# Antibody Fv variants against an acyl-CoA thioesterase

The target is an acyl-CoA thioesterase from Chloroflexota.

Target sequence: MSKYRFYHPIEVRYGDLDPQGHVNNARYLTYMEQARVGYLRRVGLWDGRSFLDIGIIIAEARVTFKRPIHLGQPVRVGVRIPKLGNKSFRMTYRIEDAETGDLLAEGETVQVCYDYHTGQTTPIPEAWRVKIAAFEGIPPREG

Starting Fv, numbered sequentially along each chain: VH: QVQLVQSGAEVKKPGASVKVSCKAFGYTFLYRATHWVRQAPGQGLEWVGWIRPYDGRTNYAQKFQGRVTMTRDTSISTAYMELSRLRSDDTAVYYCARRGPSNGYASIWGQGTMVTVSS VL: DIQMTQSPSSVSASVGDRVTIACRASESVVMELNWYQQRPGKAPQLLIYAADQLESGVPSRFSGSGSGTDFTLTINSLQPEDFATYYCQQFLIPEWTFGGGTKLEIK

Predicted structure:
Amino acid sequence: MSKYRFYHPIEVRYGDLDPQGHVNNARYLTYMEQARVGYLRRVGLWDGRSFLDIGIIIAEARVTFKRPIHLGQPVRVGVRIPKLGNKSFRMTYRIEDAETGDLLAEGETVQVCYDYHTGQTTPIPEAWRVKIAAFEGIPPREG
Amino acid sequence: QVQLVQSGAEVKKPGASVKVSCKAFGYTFLYRATHWVRQAPGQGLEWVGWIRPYDGRTNYAQKFQGRVTMTRDTSISTAYMELSRLRSDDTAVYYCARRGPSNGYASIWGQGTMVTVSS
Amino acid sequence: DIQMTQSPSSVSASVGDRVTIACRASESVVMELNWYQQRPGKAPQLLIYAADQLESGVPSRFSGSGSGTDFTLTINSLQPEDFATYYCQQFLIPEWTFGGGTKLEIK
């Protein structure tokens, strides 16, 4: 069974394809981004109203490609946060075929909490720690 | 628009086989599985299995292993379910279904095919 | 296999009533839970996906809730068209399983 408690469905579109009929490698990052935003909304970290309130910036992204993705394939992206840092946290991603369970790609991003109104990084807000810890079943702080 | 159209009703004797078809319209047939779900009169929904047309990969419910065969003809965007050694308790409406394009959940169903098994 | 148990098997209610239908999975399905509405003689229609997301065109009087093993469909202020059979379905693993159904009848 997957460690993921959240999945976001992805519609593979014609415009996502390279000339060989497979999803372009750069589009995997777009799928991860859609899933990350879905996660923030699901956990209650962002209400979807103002982009200035999204509260994070991306410092790193990594994708490991396993299998090609085809037009019309039912893709979903699992997203999880395995632990929380002081100002930053890592998200892991599982890009899979929703019908077969086949692993299509793995991903990882590093998010830094950021106040778009002030333009400065911040510690992970206490409300975020509580909500993420409850959702993921992890400690709100590393001991 | 996505549409699934199934073959017409069938009446069979015990021990025979039935083959139901499901033709897809409007979307690429190859990369979405066609699921088969049946419903006996007055009963609930029972999953039979799926086929992925791209490579012919199948997954059958354990109850139907050895009796069900799912195939497809990609040239006419059609999936098939064949059930052999029919029993009276195989009498049911057989639906094909597939995941919808936007959210990936099963939101597109065929109209159903009534299969009646009687002596 | 993940077994899905629905309750009640039937409910009798009046237009305007609030009805709650429960679905329990034998093991966690995370949020991968659909609700279907089926009218007599018709194919099932997706009503709610991912436990709490309304399918396009579904009235806001329908809502879903829950995660893990326990899920609820709620219909606020029943309308005449809501009298049908409702099924839950898990989508976590490739082997679909459905609840036994809940028949909603007019009182």

All structures and binding effects described here come from computation, not experiment.

## Trial 1: heavy-chain Arg57Tyr

Q: In the starting template, Arg57 of CDR-H2 forms a salt bridge with target Asp102. What happens with tyrosine there?

A: The variant is predicted to bind worse and is set aside. Its pose cannot be modelled reliably, but a neutral ring cannot pair charges with aspartate, which may explain the loss.

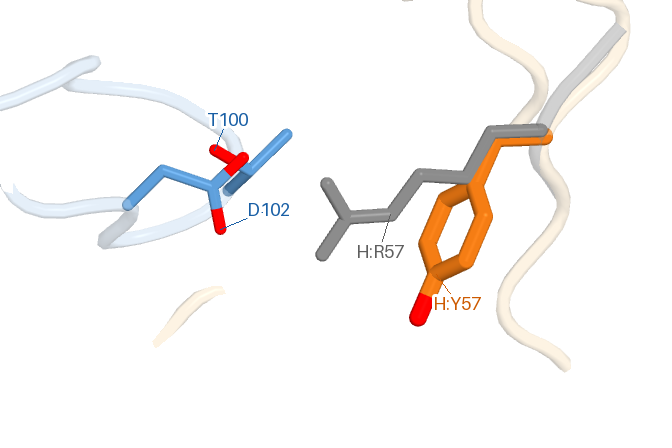
Heavy-chain Arg57Tyr, with the old side chain gray, the new one orange, and target Thr100 and Asp102 blue. Only one of the repeated predictions is pictured each time, with dashes for its possible hydrogen bonds; the text counts only contacts that most of the models share.

## Trial 2: heavy-chain Arg99Leu

Q: Arg99 in CDR-H3 lies against target Pro74, Ala98 and Glu99, hydrogen-bonding to the Ala98 backbone and forming a salt bridge with Glu99. How does leucine compare?

A: Predicted affinity increases, and this variant becomes the template. Leucine only grazes target Glu99, so its own contacts do not explain the gain. Elsewhere, light-chain Val30 reaches target Tyr7 and the light-chain Phe91 backbone bonds to target Arg76, while heavy-chain Tyr31 leaves target Gln73. Perhaps burying arginine costs more than its polar bonds repay.

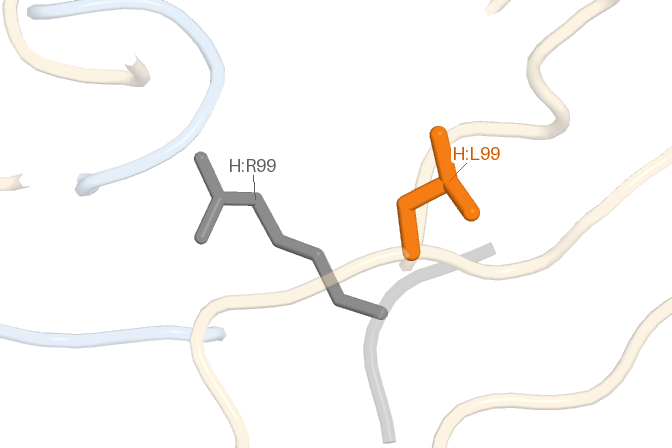
Heavy-chain Arg99Leu, with the old binder laid onto the new pose and no target residue near enough to draw.

## Trial 3: heavy-chain Gly104Lys

Q: Gly104 in CDR-H3 has no lasting contact with the target. What does lysine do here?

A: It ranks lower, so glycine stays. Lysine reaches target Pro9, but a charge beside that nonpolar ring may lose water without finding a partner.

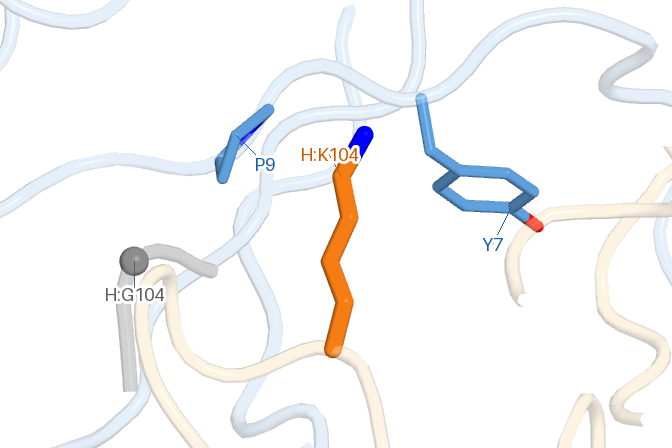
Heavy-chain Gly104Lys near target Tyr7 and Pro9, with the old binder laid onto the new pose.

## Trial 4: heavy-chain Tyr27Phe and Gly104Ile

Q: Neither Tyr27 in CDR-H1 nor Gly104 in CDR-H3 touches the target consistently. What if they become phenylalanine and isoleucine?

A: The pair is computed to be favorable, and both mutations enter the template. Phe27 meets target Leu71, and Ile104 rests on target Pro9 and Pro74. Heavy-chain Phe29 and Tyr31 gain contacts along target Leu71 to Gln73, while contacts with target Tyr7, Ile10 and Arg42 are lost elsewhere. Nonpolar side chains plausibly suit these leucine and proline surfaces, though neither mutation can be credited alone.

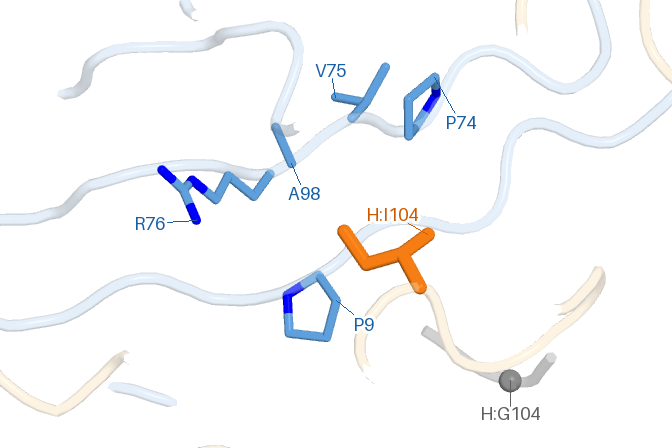
Heavy-chain Gly104Ile among target Pro9, Pro74, Val75, Arg76 and Ala98, with the old binder laid onto the new pose.

## Trial 5: light-chain Pro94Asn

Q: Pro94 in CDR-L3 sits against target Glu99 and Thr100. How does asparagine fare?

A: Predicted affinity decreases, and proline is kept. Asn94 still touches target Thr100 and adds a hydrogen bond between its backbone and that of target Glu99. Contacts shift in CDR-H1, where Tyr31 loses its hydrogen bond to target His70. Proline's rigidity may be worth more than the added bond.

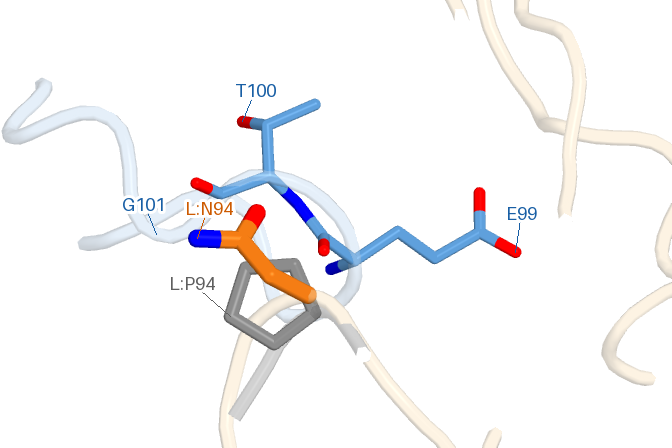
Light-chain Pro94Asn beside target Glu99, Thr100 and Gly101.

## Trial 6: heavy-chain Pro101Gln

Q: Pro101 in CDR-H3 only brushes target Glu11. What follows from a change to glutamine?

A: The variant ranks about the same, leaving the template unchanged. Glutamine makes equally slight contact, suggesting that this position contributes little.

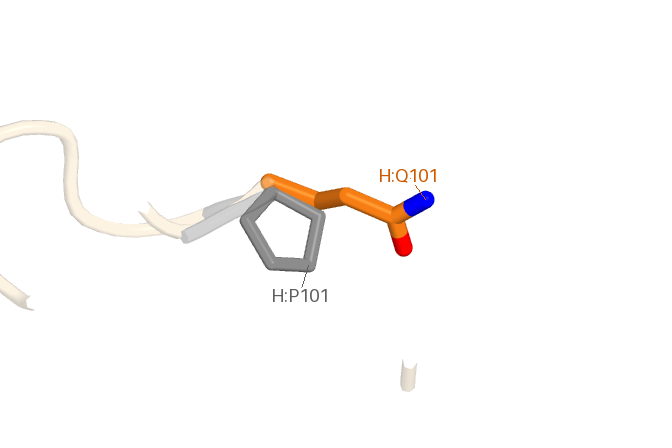
Heavy-chain Pro101Gln, with no target residue near enough to draw.

## Trial 7: heavy-chain His35Tyr and light-chain Leu92Gln

Q: His35 in CDR-H1 hydrogen-bonds to target Glu99. Leu92 in CDR-L3 leans on target Tyr7 and bonds through its backbone to target Arg76. What do tyrosine and glutamine do in their places?

A: The variant is predicted to bind far worse and is dropped. No dependable pose emerges. Tyrosine may be too large for the histidine's site, and glutamine may be too polar for the target's Tyr7 ring, but their effects cannot be separated.

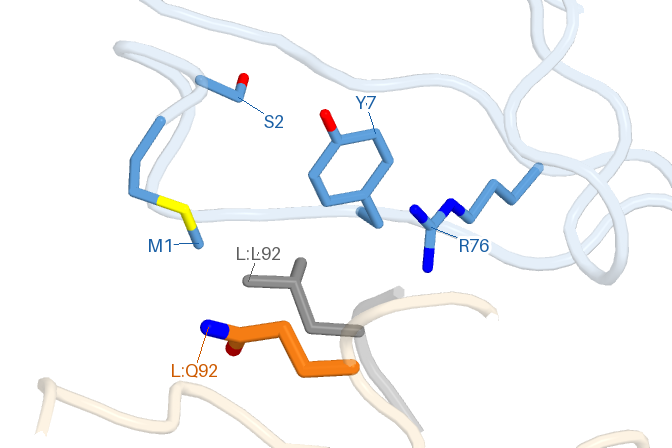
Light-chain Leu92Gln with target Met1, Ser2, Tyr7 and Arg76.

## Trial 8: light-chain Gln53Val

Q: Gln53 in CDR-L2 makes glancing contact with target Arg42. How does valine compare?

A: Predicted affinity is essentially unchanged, and glutamine stays. Valine has no persistent target contact, so the original touch probably matters little.

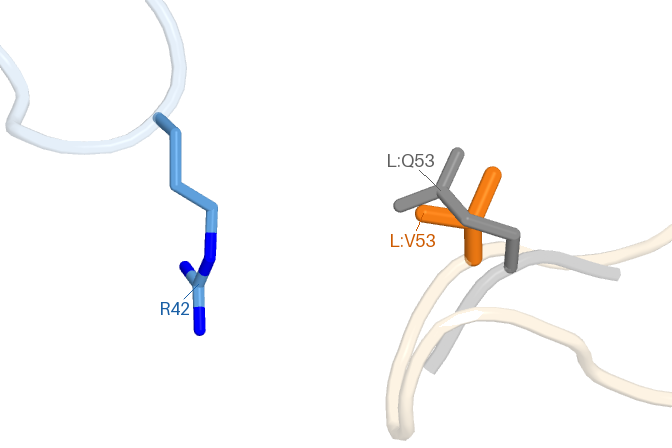
Light-chain Gln53Val near target Arg42.

## Trial 9: heavy-chain Arg32Tyr and light-chain Phe91Trp

Q: Arg32 in CDR-H1 hydrogen-bonds to the target's Gly72 backbone and touches its Pro74. Phe91 in CDR-L3 contacts target Ala98 and bonds through its backbone to target Arg76. What if they become tyrosine and tryptophan?

A: This pair ranks far lower and is not kept. Its pose is too uncertain to read contacts from. Losing arginine's hydrogen bond, crowding by the larger tryptophan, or both could be responsible.

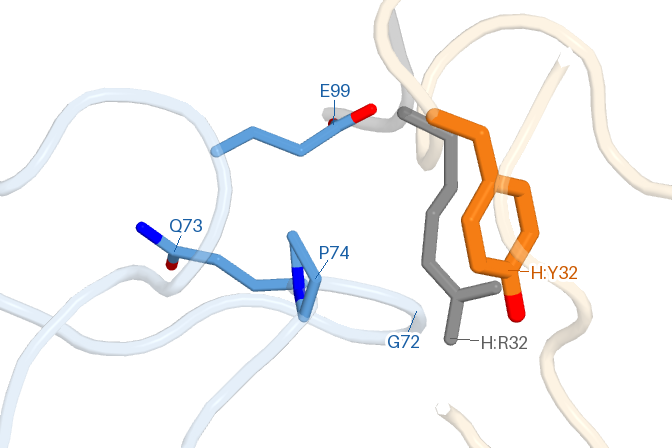
Heavy-chain Arg32Tyr with target Gly72, Gln73, Pro74 and Glu99, the variant laid onto the template's pose.

## Trial 10: heavy-chain Ser107Tyr

Q: Ser107 in CDR-H3 makes no regular contact with the target. What does tyrosine change?

A: The variant is predicted to bind better and becomes the template. Tyr107 hydrogen-bonds to target Glu99, and the likely benefit is that its ring carries a hydroxyl farther than serine can. Heavy-chain Leu99 takes over from heavy-chain Arg32 against target Pro74. Light-chain Val30 regains target Tyr7, while light-chain Phe91 loses its bond to target Arg76.

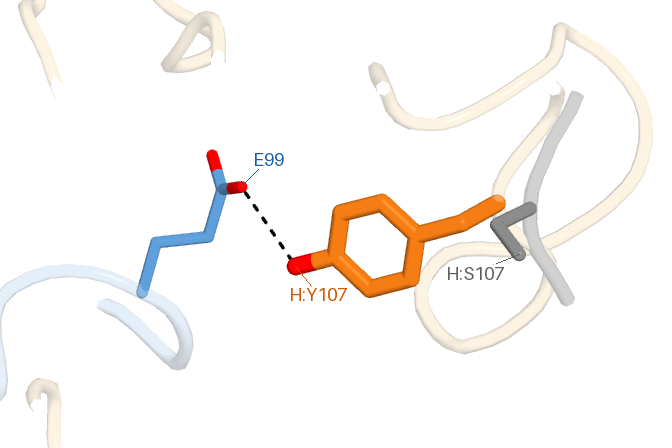
Heavy-chain Ser107Tyr with target Glu99.

## Trial 11: heavy-chain Leu99Arg

Q: Leu99 in CDR-H3 now rests against target Pro74 and Glu99. What happens if arginine returns in this setting?

A: The reversal is computed to be unfavorable, so leucine remains. Arginine recovers its salt bridge with target Glu99 and its bond to the target's Ala98 backbone. Heavy-chain Arg52 also pairs with target Asp97, but light-chain Glu32 loses its salt bridge to target Arg76. As in trial 2, the cost of burying a charge may outweigh the added polar contacts.

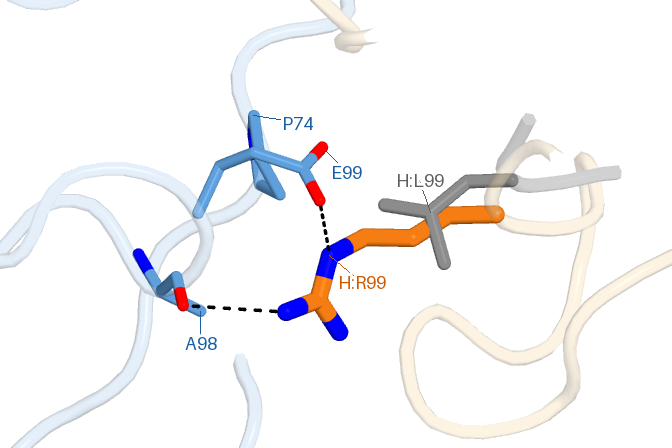
Heavy-chain Leu99Arg with target Pro74, Ala98 and Glu99.

## Trial 12: light-chain Met31Ser

Q: Met31 in CDR-L1 lies along target Arg42. How does the smaller serine fare?

A: It ranks roughly level with the template, which keeps methionine. Serine makes no stable target contact, while light-chain Glu27 picks up target Met1. The methionine contact seems dispensable or easily offset.

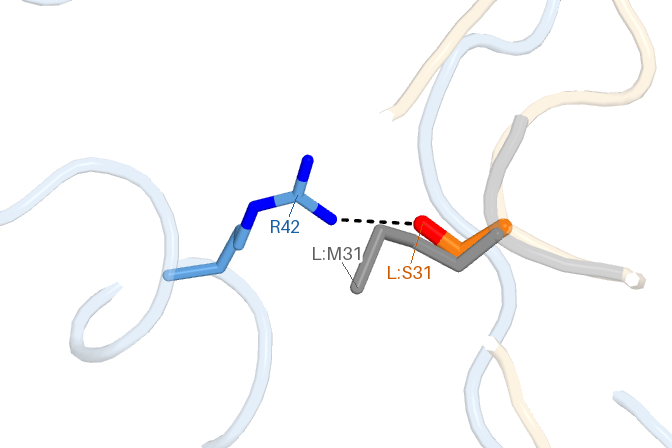
Light-chain Met31Ser near target Arg42.

## Trial 13: light-chain Leu92Phe

Q: Leu92 in CDR-L3 touches target Tyr7, and its backbone bonds to target Arg76. What does phenylalanine do here?

A: Predicted binding hardly moves, and leucine is retained. Phe92 preserves both interactions and adds packing against target Ser2 and Arg76. Either hydrophobic side chain appears adequate, with no evident reward for extra bulk.

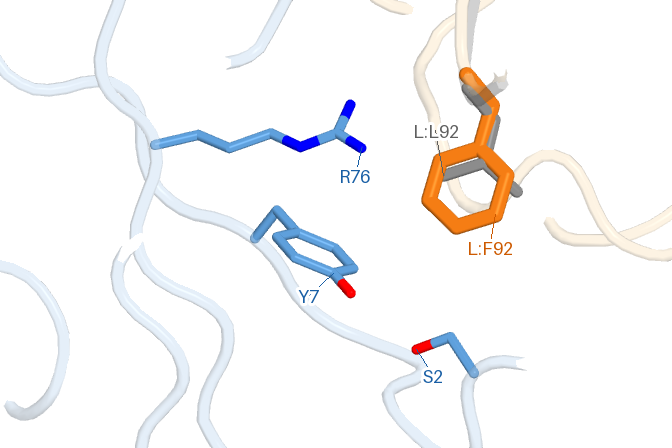
Light-chain Leu92Phe with target Ser2, Tyr7 and Arg76.

## Trial 14: heavy-chain Tyr31Ile

Q: Tyr31 in CDR-H1 sits against target His70 and Gln73 and hydrogen-bonds to that histidine. What if it becomes isoleucine?

A: The two rank about equally, so tyrosine stays. Ile31 covers target His70, Gly72 and Gln73, while heavy-chain Tyr54 supplies a hydrogen bond to the histidine, possibly compensating for the missing hydroxyl.

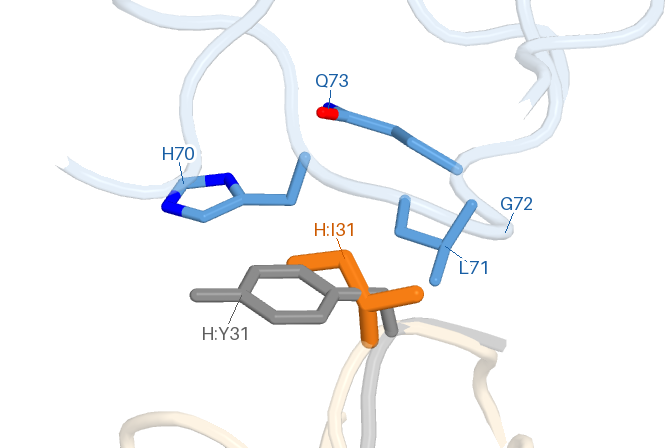
Heavy-chain Tyr31Ile with target His70, Leu71, Gly72 and Gln73.

## Trial 15: heavy-chain Thr28Ser

Q: Thr28 in CDR-H1 just reaches target Gly72. How does serine, one methyl group smaller, compare?

A: Predicted affinity stays about level, and the template stands. Serine makes the same faint contact. The bonds from heavy-chain Tyr31 to target His70 and from light-chain Glu32 to target Arg76 disappear, hinting that neither is essential.

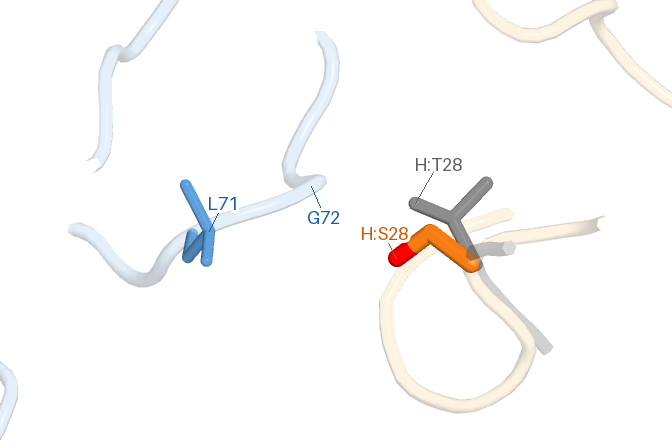
Heavy-chain Thr28Ser near target Leu71 and Gly72.

## Trial 16: light-chain Val30Gly and Pro94Gly

Q: Val30 in CDR-L1 contacts target Arg5 and Tyr7, and Pro94 in CDR-L3 contacts target Thr100. What happens with glycine at both?

A: Predicted affinity decreases sharply, and neither mutation is carried forward. Gly30 loses steady contact, Gly94 only skims target Glu99, and light-chain Leu92 comes away from target Tyr7. Lost packing and looser loops are likely causes, though each mutation's share is unknown.

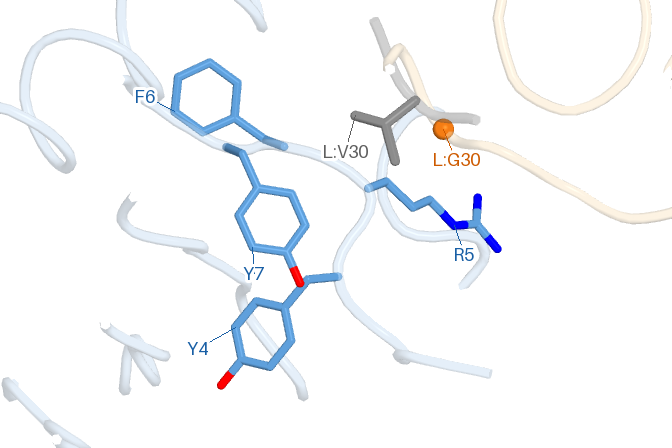
Light-chain Val30Gly with target Tyr4, Arg5, Phe6 and Tyr7.

## Trial 17: heavy-chain Arg57Tyr

Q: In the current template, Arg57 of CDR-H2 touches target Thr100 as well as pairing with target Asp102. How does tyrosine fare in this setting?

A: It ranks lower again, and arginine is kept. Tyr57 holds no consistent contact with the target, supporting the idea that this site needs arginine's reach and charge.

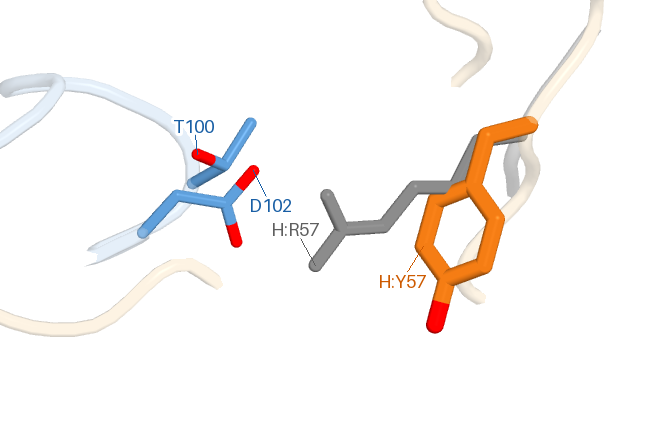
Heavy-chain Arg57Tyr with target Thr100 and Asp102.

## The resulting design

The best design overall is the template from trial 10, carrying heavy-chain Tyr27Phe, Arg99Leu, Gly104Ile and Ser107Tyr. It is predicted to bind far better than the starting Fv, and its interface is modelled with confidence.

Final sequence: VH: QVQLVQSGAEVKKPGASVKVSCKAFGFTFLYRATHWVRQAPGQGLEWVGWIRPYDGRTNYAQKFQGRVTMTRDTSISTAYMELSRLRSDDTAVYYCARLGPSNIYAYIWGQGTMVTVSS VL: DIQMTQSPSSVSASVGDRVTIACRASESVVMELNWYQQRPGKAPQLLIYAADQLESGVPSRFSGSGSGTDFTLTINSLQPEDFATYYCQQFLIPEWTFGGGTKLEIK

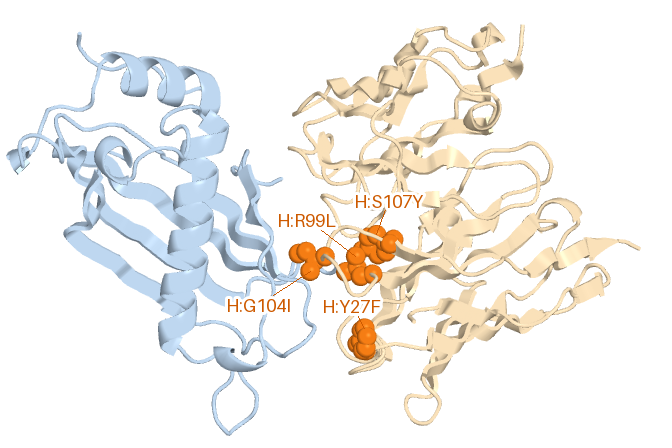
The final complex, with the target pale blue, the binder pale orange and the side chains that differ from the start as orange spheres.

## What this target wants from a binder

Around target Glu99, the predictions favor neutral hydrogen-bond donors: heavy-chain Tyr107 joins His35 and the Ala33 backbone of the same chain. At heavy-chain position 99, they prefer leucine to arginine despite arginine's salt bridge. Positive charge is favored instead at heavy-chain Arg57, facing target Asp102.

Target Pro9, Pro74 and Val75 appear to suit a nonpolar partner such as heavy-chain Ile104, although its benefit is seen only together with Tyr27Phe. The models also favor hydrophobic packing on target Tyr7, from light-chain Val30 and a leucine or phenylalanine at light-chain position 92. Light-chain Pro94 and heavy-chain Trp50 cover target Thr100, while heavy-chain Arg32 bonds to the target's Gly72 backbone. Heavy-chain positions 28, 31 and 101 and light-chain positions 31 and 53 tolerate the substitutions tried.

The predictions argue against heavy-chain Tyr57, Arg99 and Lys104, and against light-chain Asn94. The largest computed losses come from paired mutations, which either put bulkier rings at established contacts alongside another change or strip light-chain Val30 and Pro94 down to glycine.